Editing a nanobody against a bacterial deaminase-reductase domain protein

The target is a bacterial bifunctional deaminase-reductase C-terminal domain-containing protein from Bacillaceae.

Target sequence: MGKVVLYIAQSLDGYISREDGSIDWLWDGQESGTDYGFETFFNQMDTVILGRKTYEQILELTSEFPYQYKDVYVVSRTKEGHDSYATFIQPEQILPLLNVLKADKNIWLVGGAQLIDHFVSMGLIDEYHLAIQPTLIGSGISLFKPHQKEQQLDLLKTEKFDDGMIVLTYQLK

Starting nanobody, numbered sequentially along its chain: QLQLVESGGGLVQAGGSMRLSCAASRNTSSYPMGWHRQAPGKQRELVAKIGRDRTSYADSVKGRFTISRDNTKNTVYLQMNSLKVEDTAVYYCAANDPNYFLSYWGQGTQVTVSS

Predicted complex (target, then binder):
């Protein structure tokens, strides 16, 4: 019923950021007057899961937490309980949580790279929504790590945009 | 929290020039930066965008406006030449992080071009 969805942009050569985390190359669609479907996607999500470092980075940069009206889970080995926005869970609690939530909830896996790698390695992502930037950046932090087991996907949808962006939607078999 | 502060706006005659500055409270070299504008009764529109070495411009300003950045000062500039009455708007500086769907906006600076 519910799905775990990865929605993320990457360079054509497969990076989500430069080595230092820079995203100075990343287009957001404002030139074309599009959000590449993000608002529609976000409105369909019930739950947000993110890593602790990503959570802290967003809190430091924003005055109002952008996902505050969703159920928010933050994966951390060191924090527990909850704060104003989020429930903290251990990595070992991810699978039991997903088994409960997926009965009727859609889940957005926000990031960062280590948490994404964990979900991919365990086959926990049901749909991949990949916004492919028309840019080669040559090096950086890969969306997919080289040690991953081979996994088969079905293509559900492609969308081409006038600015050279392509959004690909794949489903895990 | 990141703060973006625009300056340099004001009144200018058509055909004139003006330079806007956007000072950031933190290093923004990691983000694409941009200038947007909103004329009365219109939607906010992108004017110019700058990454590391790449720039882009709205068709309406190409050849007249130049975006640049000085990362040592955490500042982005918009040099506006050959100004037209149609360029009258509030100009906003922005930084974006599309992977987390975050946008950071300044308060805006008014530019008024008189005939």
């Amino acid at each position: 019923m519910g799905k775990v969805v990865l929605y993320i942009a990457q360079s054509l050569d497969g990076y989500i950021s430069r080595e230092d985390g820079s995203i100075d190359w990343l287009w957001d669609g404002q030139e074309s007057g599009t959000d590449y479907g993000f608002e529609t996607f976000f409105n369909q999500m019930d739950t947000v899961i993110l890593g602790r470092k990503t959570y802290e980075q967003i809190l430091e940069l924003t005055s109002e937490f952008p996902y505050q009206y969703k159920d928010v889970y933050v994966v951390s080995r060191t924090k527990e309980g909850h704060d104003s926005y989020a429930t903290f869970i251990q990595p070992e609690q991810i699978l039991p949580l997903l088994n409960v939530l997926k009965a009727d909830k859609n889940i957005w896996l926000v990031g960062g790279a280590q948490l994404i790698d964990h979900f991919v390695s365990m086959g926990l992502i049901d749909e991949y929504h990949l916004a492919i930037q028309p840019t080669l950046i040559g090096s950086g932090i890969s969306l997919f790590k080289p040690h991953q087991k081979e996994q088969q996907l079905d293509l559900l949808k492609t969308e081409k945009f006038d600015d050279g962006m392509i959004v690909l939607t794949y489903q895990l078999k | 929290q990141l703060q973006l502060v625009e300056s340099g706006g004001g009144l200018v005659q058509a055909g004139g020039s003006m330079r806007l500055s956007c000072a950031a409270s933190r290093n923004t070299s990691s983000y694409p930066m941009g200038w947007h504008r909103q004329a009365p009764g219109k939607q906010r529109e992108l004017v110019a965008k700058i990454g590391r070495d790449r720039t882009s411009y709205a068709d309406s300003v190409k050849g007249r406006f130049t975006i640049s950045r000085d990362n040592t000062k955490n500042t982005v500039y918009l040099q506006m030449n050959s100004l037209k009455v149609e360029d009258t708007a509030v100009y906003y500086c922005a930084a974006n992080d599309p992977n987390y769907f975050l946008s950071y906006w300044g308060q805006g600076t008014q530019v008024t071009v008189s005939s």

All structures and binding outcomes here are computed, not measured.

The first design makes S30Q and F101W, and predicted binding is essentially unchanged. In CDR1, the new glutamine keeps the backbone hydrogen bonds to target Ile23 and Asp24 and adds a bond to the backbone of Asp20. In CDR3, Trp101 still lies against target Tyr7 and Phe38 but trades Trp108 for Tyr36. One aromatic fit seems to replace another, and the starting nanobody remains the template for further edits.

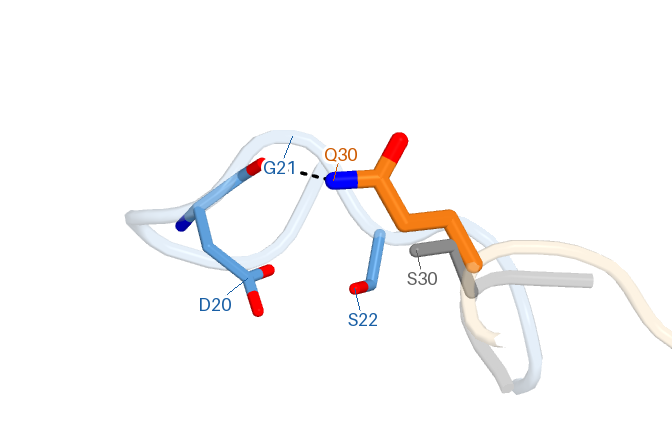
S30Q, with the old side chain in gray, the new one in orange, and target Asp20, Gly21 and Ser22 in blue. These views use one predicted model apiece and draw its polar contacts as dashes; a bond that most other predictions lack is treated as absent in the text.

Combining G51Y, R54M and L102M is predicted to diminish binding sharply. In the template, CDR2's Arg54 rests on target Trp27 and hydrogen-bonds to the backbone of Trp25, while CDR3's Leu102 meets target Ile58 and Pro66. Methionine cannot supply arginine's bond, and a ring replacing Gly51 might crowd target Asp24. The model finds no reliable placement for this design, so the cause stays open.

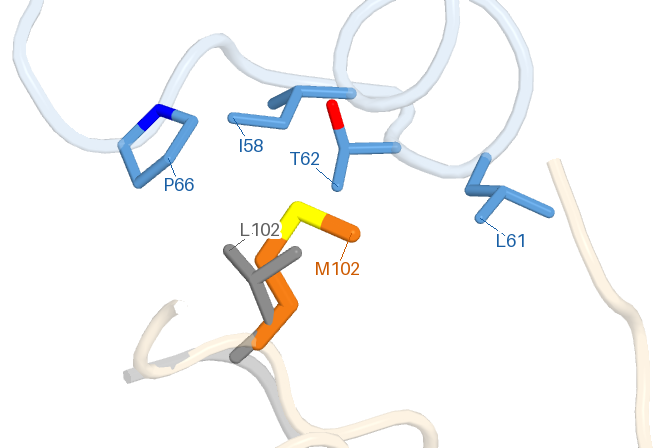
L102M beside target Ile58, Leu61, Thr62 and Pro66.

With Y31H, K49V and N96V, the nanobody is expected to be a much weaker binder, and its position is again uncertain. Binder Tyr31 had touched target Ile23, while Lys49 and Asn96 had engaged target Asp28 through a salt bridge and a hydrogen bond. Two valines would leave that carboxylate without those partners, which is a plausible reason for the loss.

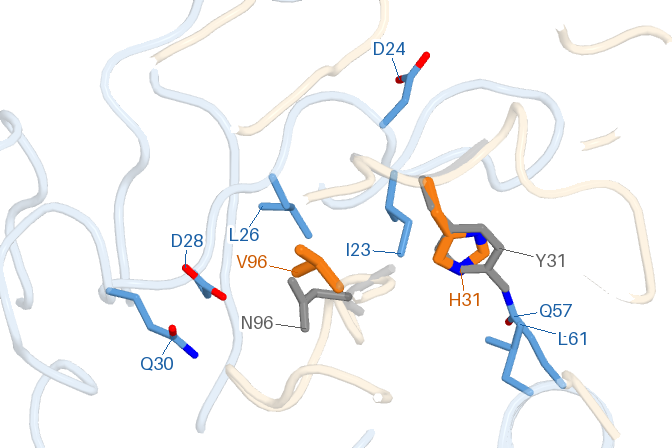
Y31H and N96V near target Ile23, Asp28, Gln30 and Leu61.

N96R alone greatly reduces predicted binding. An arginine near target Asp28 sounds attractive, but no dependable complex emerges. Asn96, at the base of CDR3, was already close enough to hydrogen-bond to that aspartate, so a long, charged replacement may be hard to accommodate.

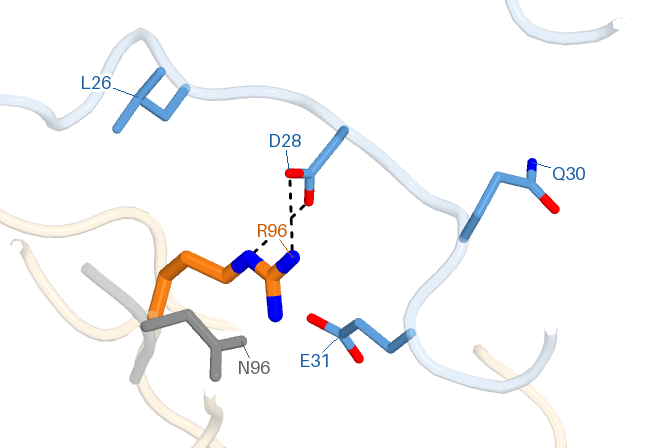
N96R with target Leu26, Asp28, Gln30 and Glu31.

S29D with L102I leaves predicted binding about level, so neither is kept. Binder position 29 only grazes target Asp24 before and after. Ile102 preserves leucine's contacts with target Ile58 and Pro66 and adds Thr62, suggesting that this patch accepts either branched hydrocarbon.

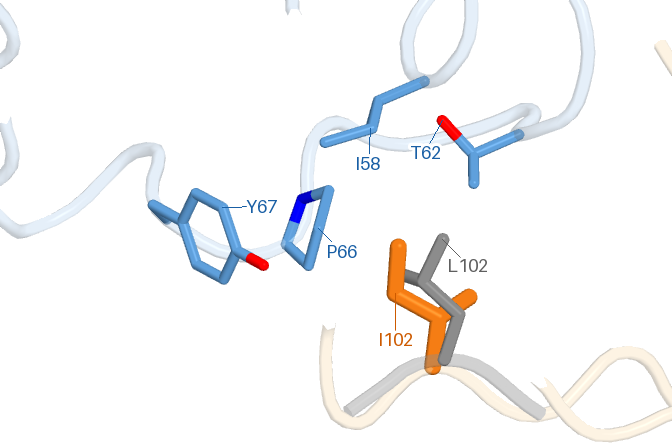
L102I beside target Ile58, Thr62, Pro66 and Tyr67.

Next comes L102E, and the modelled interface deteriorates severely, leaving no trustworthy arrangement. Leucine had covered target Ile58 and Pro66. A glutamate there would probably have to shed water with no opposite charge to compensate.

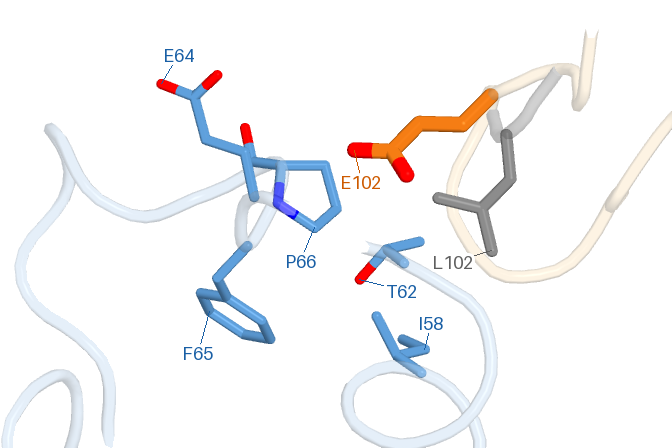
L102E with target Ile58, Thr62, Glu64 and Pro66.

R52Y and N99D together reduce predicted binding. In CDR2, Tyr52 removes a like-charge pairing with target Arg18 but forfeits the salt bridge to Asp24. In CDR3, Asn99 had touched target Ile8 and hydrogen-bonded to the backbone of Ala9, whereas aspartate contacts only Leu26. Losing either the salt bridge or the amide's hydrogen-bond donor could be responsible.

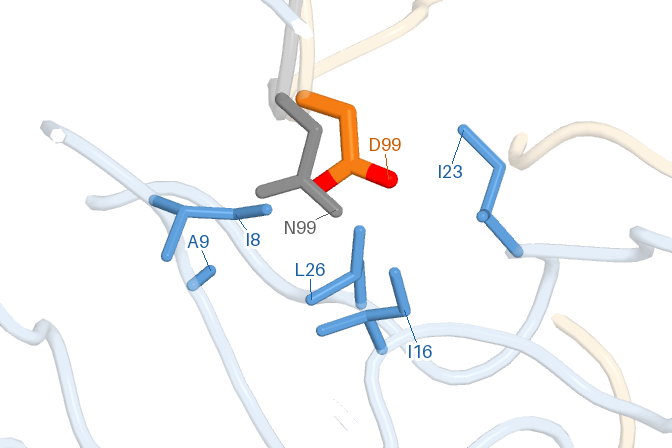
N99D among target Ile8, Ala9, Ile16, Ile23 and Leu26.

Y100V on its own is predicted to boost binding. This CDR3 tyrosine had lain against target Thr54, Ile58 and Val110. Valine keeps the Ile58 contact and the hydrogen bond from the binder's backbone to target Tyr67, and binder Ser30 gains a bond to target Ser22. The smaller side chain may let the loop settle more comfortably, though the contacts do not establish that. This design becomes the template.

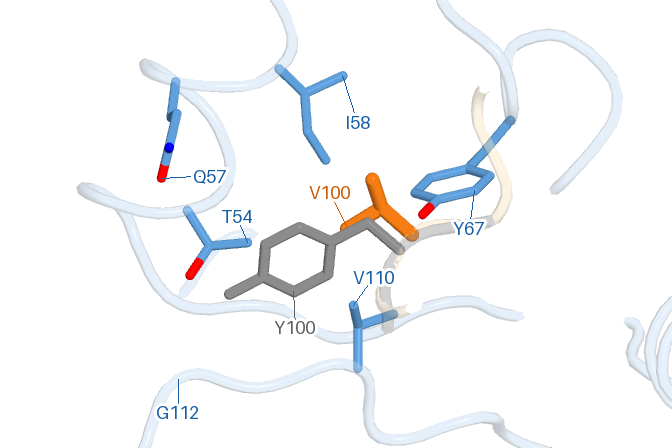
Y100V with target Thr54, Ile58, Tyr67 and Val110.

Adding S30K, G51M and R52L is expected to give a weaker binder. Lys30 reaches the backbone of target Asp20, and Met51 settles against target Asp24, Trp25 and Trp27. However, Leu52 no longer touches target Arg18, and binder Pro32 and Lys49 both lose target Trp27. Methionine may be displacing useful packing around that ring.

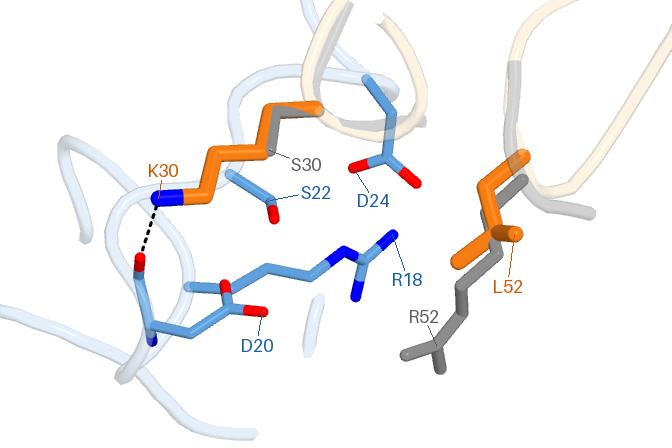
S30K and R52L near target Arg18, Asp20, Ser22 and Asp24.

S30G plus N99R makes no real difference to predicted binding, and the template stays. Gly30 retains the bonds to target Ile23 and Asp24, which run between backbones and need no side chain. Asn99 only brushes its surroundings in this template, so there may be little to lose, and arginine finds target Ile23. Elsewhere, binder Gln1 and Arg26 let go of target Glu60.

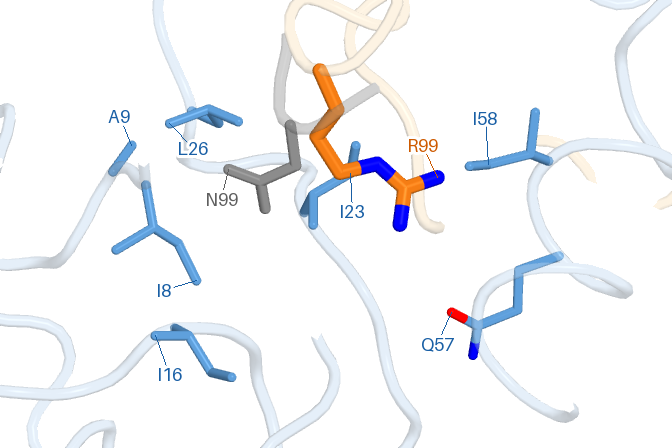
N99R among target Ile8, Ile16, Ile23 and Leu26.

Under Y31R, V100P and Y104F, the modelled interface deteriorates badly. Arg31 scarcely reaches target Ile23, where tyrosine had rested. Pro100 keeps target Ile58 but loses the backbone bond to Tyr67, perhaps because proline has no amide hydrogen and constrains the loop. Phe104 retains target Leu61 and Thr62, making the other two edits likelier causes.

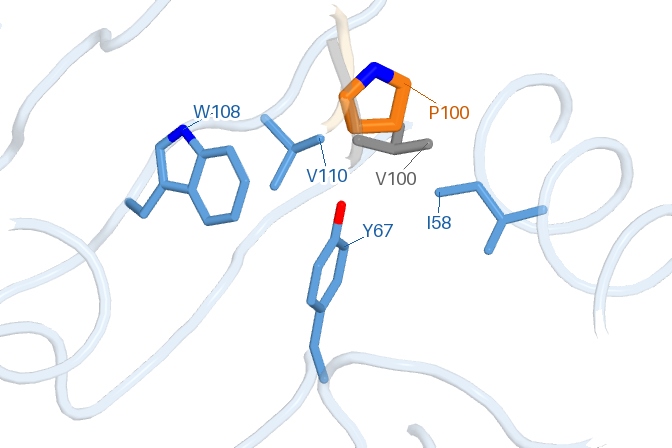
V100P with target Ile58, Tyr67, Trp108 and Val110.

The single edit K49F greatly reduces predicted binding and yields no convincing complex. In the template, this CDR2 lysine lies along target Trp27 and forms salt bridges with Asp28 and Glu31. Phenylalanine offers packing but no charge, so the acidic pair probably needs its positive partner.

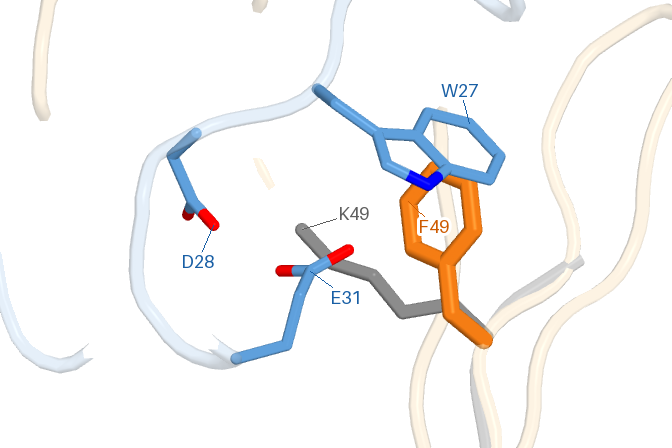
K49F beside target Trp27, Asp28 and Glu31.

The CDR3 edits N96Y, N99Q and F101R together improve predicted binding. Tyr96 exchanges the bond to target Asp28 for contact with Gln30. Gln99, one carbon longer than the loosely held asparagine, fits against target Ile8, Ala9 and Leu26 and hydrogen-bonds to the backbones of Ala9 and Ile16. Arg101 keeps target Phe38, gives up Tyr7 and Trp108, and bonds to the backbone of Asp35. Glutamine's reach is an appealing explanation, but its share is not isolated. All three enter the template.

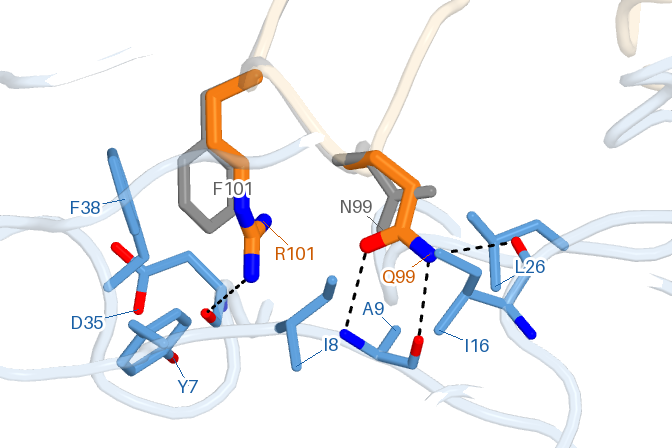
N99Q and F101R with target Ile8, Ala9, Ile16, Asp35 and Phe38.

After Y96S, predicted binding holds steady. Serine loses tyrosine's contact with target Gln30 and only skims Ile23 and Asp28, which suggests that the ring is dispensable. The template keeps Tyr96.

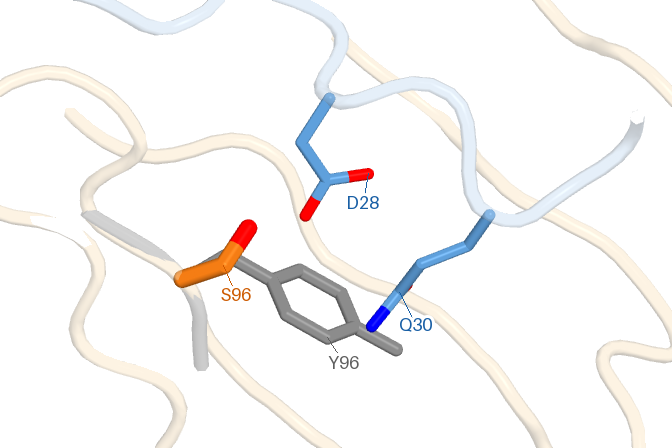
Y96S near target Asp28 and Gln30.

Pairing K49F with Q99A is predicted to diminish binding drastically, with no reliable docking. Lysine's salt bridges to target Asp28 and Glu31 are again impossible, and alanine cannot make glutamine's bonds to target Ala9 and Ile16. Since K49F was so damaging alone, this says little about position 99.

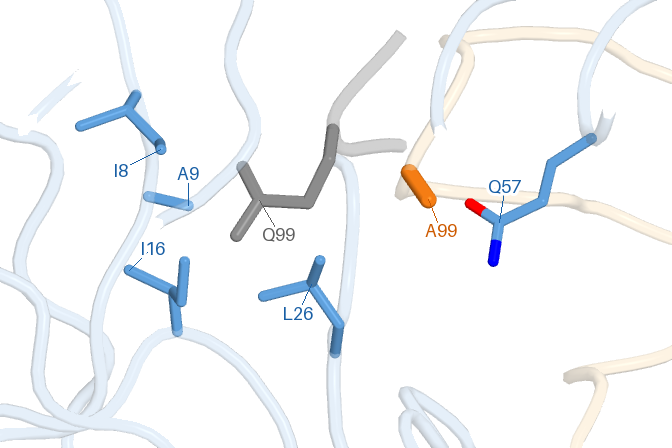
Q99A among target Ile8, Ala9, Ile16 and Leu26.

The design with Y96T and Y104W is expected to be a stronger binder. Thr96 leaves target Gln30 and, like serine, makes only glancing contacts. At the end of CDR3, Tyr104 had touched target Leu61 and Thr62; tryptophan stays on Leu61 and hydrogen-bonds to its backbone, presumably through the indole NH. Binder Gln1 and Leu2 also regain backbone bonds to target Glu60 and Leu61. A better grip on this helix end may explain the gain, and both edits are carried forward.

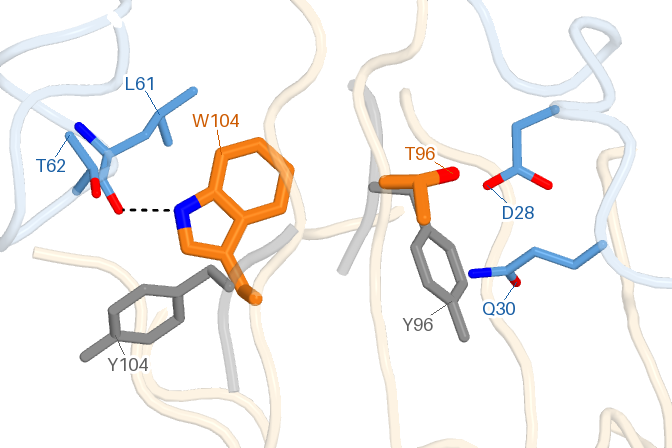
Y104W and Y96T with target Asp28, Gln30, Leu61 and Thr62.

With D53Y and P98A, the modelled interface improves. Asp53 in CDR2 had no consistent partner, whereas tyrosine lies against target Arg18, a pairing that can offer cation-π attraction. Ala98 keeps proline's contacts with target Leu26 and Asp28 and may relax CDR3. Either edit could account for the gain, which comes even though binder Arg52 loses its salt bridge to target Asp24. Both join the template.

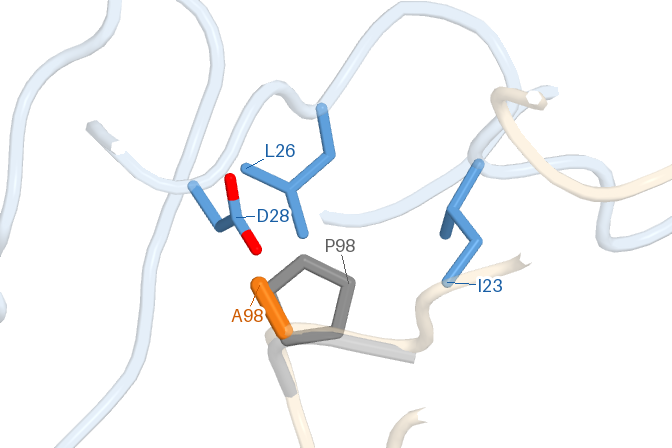
P98A beside target Ile23, Leu26 and Asp28.

Y31F with the reversion W104Y reduces predicted binding. Phe31 keeps target Ile23 and adds Leu61. Tyr104 recovers target Thr62 but lacks the bond to the Leu61 backbone, and binder Gln99 slips off target Ile8. This fits a useful role for tryptophan's hydrogen bond, although removing the hydroxyl at position 31 may also matter.

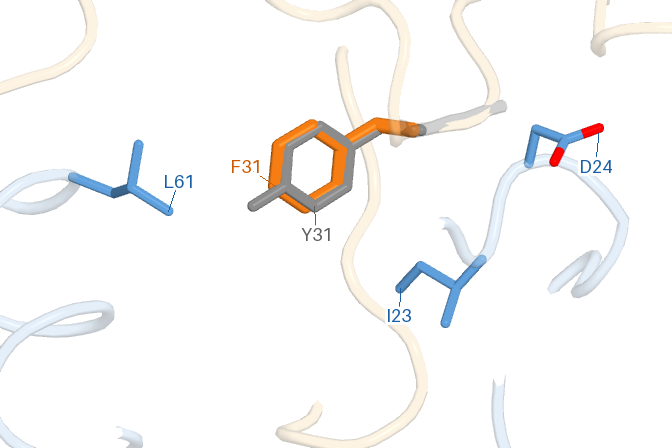
Y31F near target Ile23, Asp24 and Leu61.

The best design overall therefore carries D53Y, N96T, P98A, N99Q, Y100V, F101R and Y104W. It is predicted to bind far better than the starting nanobody, and its interface is modelled with confidence.

Final sequence: QLQLVESGGGLVQAGGSMRLSCAASRNTSSYPMGWHRQAPGKQRELVAKIGRYRTSYADSVKGRFTISRDNTKNTVYLQMNSLKVEDTAVYYCAATDAQVRLSWWGQGTQVTVSS

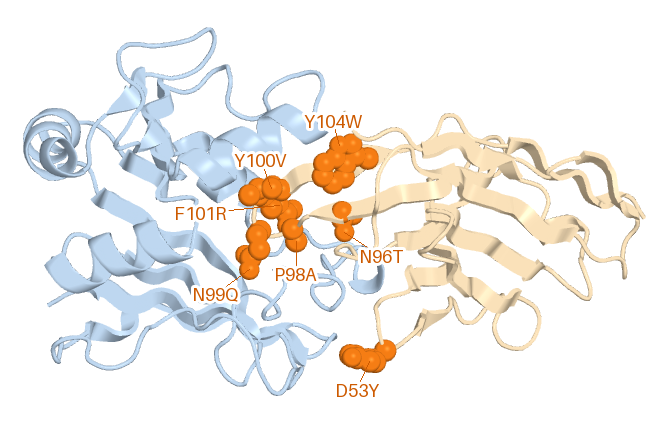
The final complex, with the target in pale blue, the binder in pale orange and side chains that differ from the start as orange spheres.

The clearest preferences in the predictions come from single edits. They favor a positive Lys49 beside target Trp27 and Asp28, a compact Val100 against target Ile58 with its backbone free to bond to Tyr67, and a nonpolar residue at 102 over target Ile58 and Pro66, where leucine or isoleucine appears to serve.

With less certainty, because the edits came in groups, they favor Gln99 reaching the target backbone at Ala9 and Ile16, Trp104 on target Leu61, and Tyr53 on target Arg18 alongside binder Ala98. They also lean toward keeping the binder's Tyr31, Gly51, Arg52 and Arg54. Binder position 30 works mainly through its backbone, and positions 96 and 101 accept quite varied side chains. The predictions argue against phenylalanine at 49, an acid at 102, arginine at 96 and, more tentatively, proline at 100.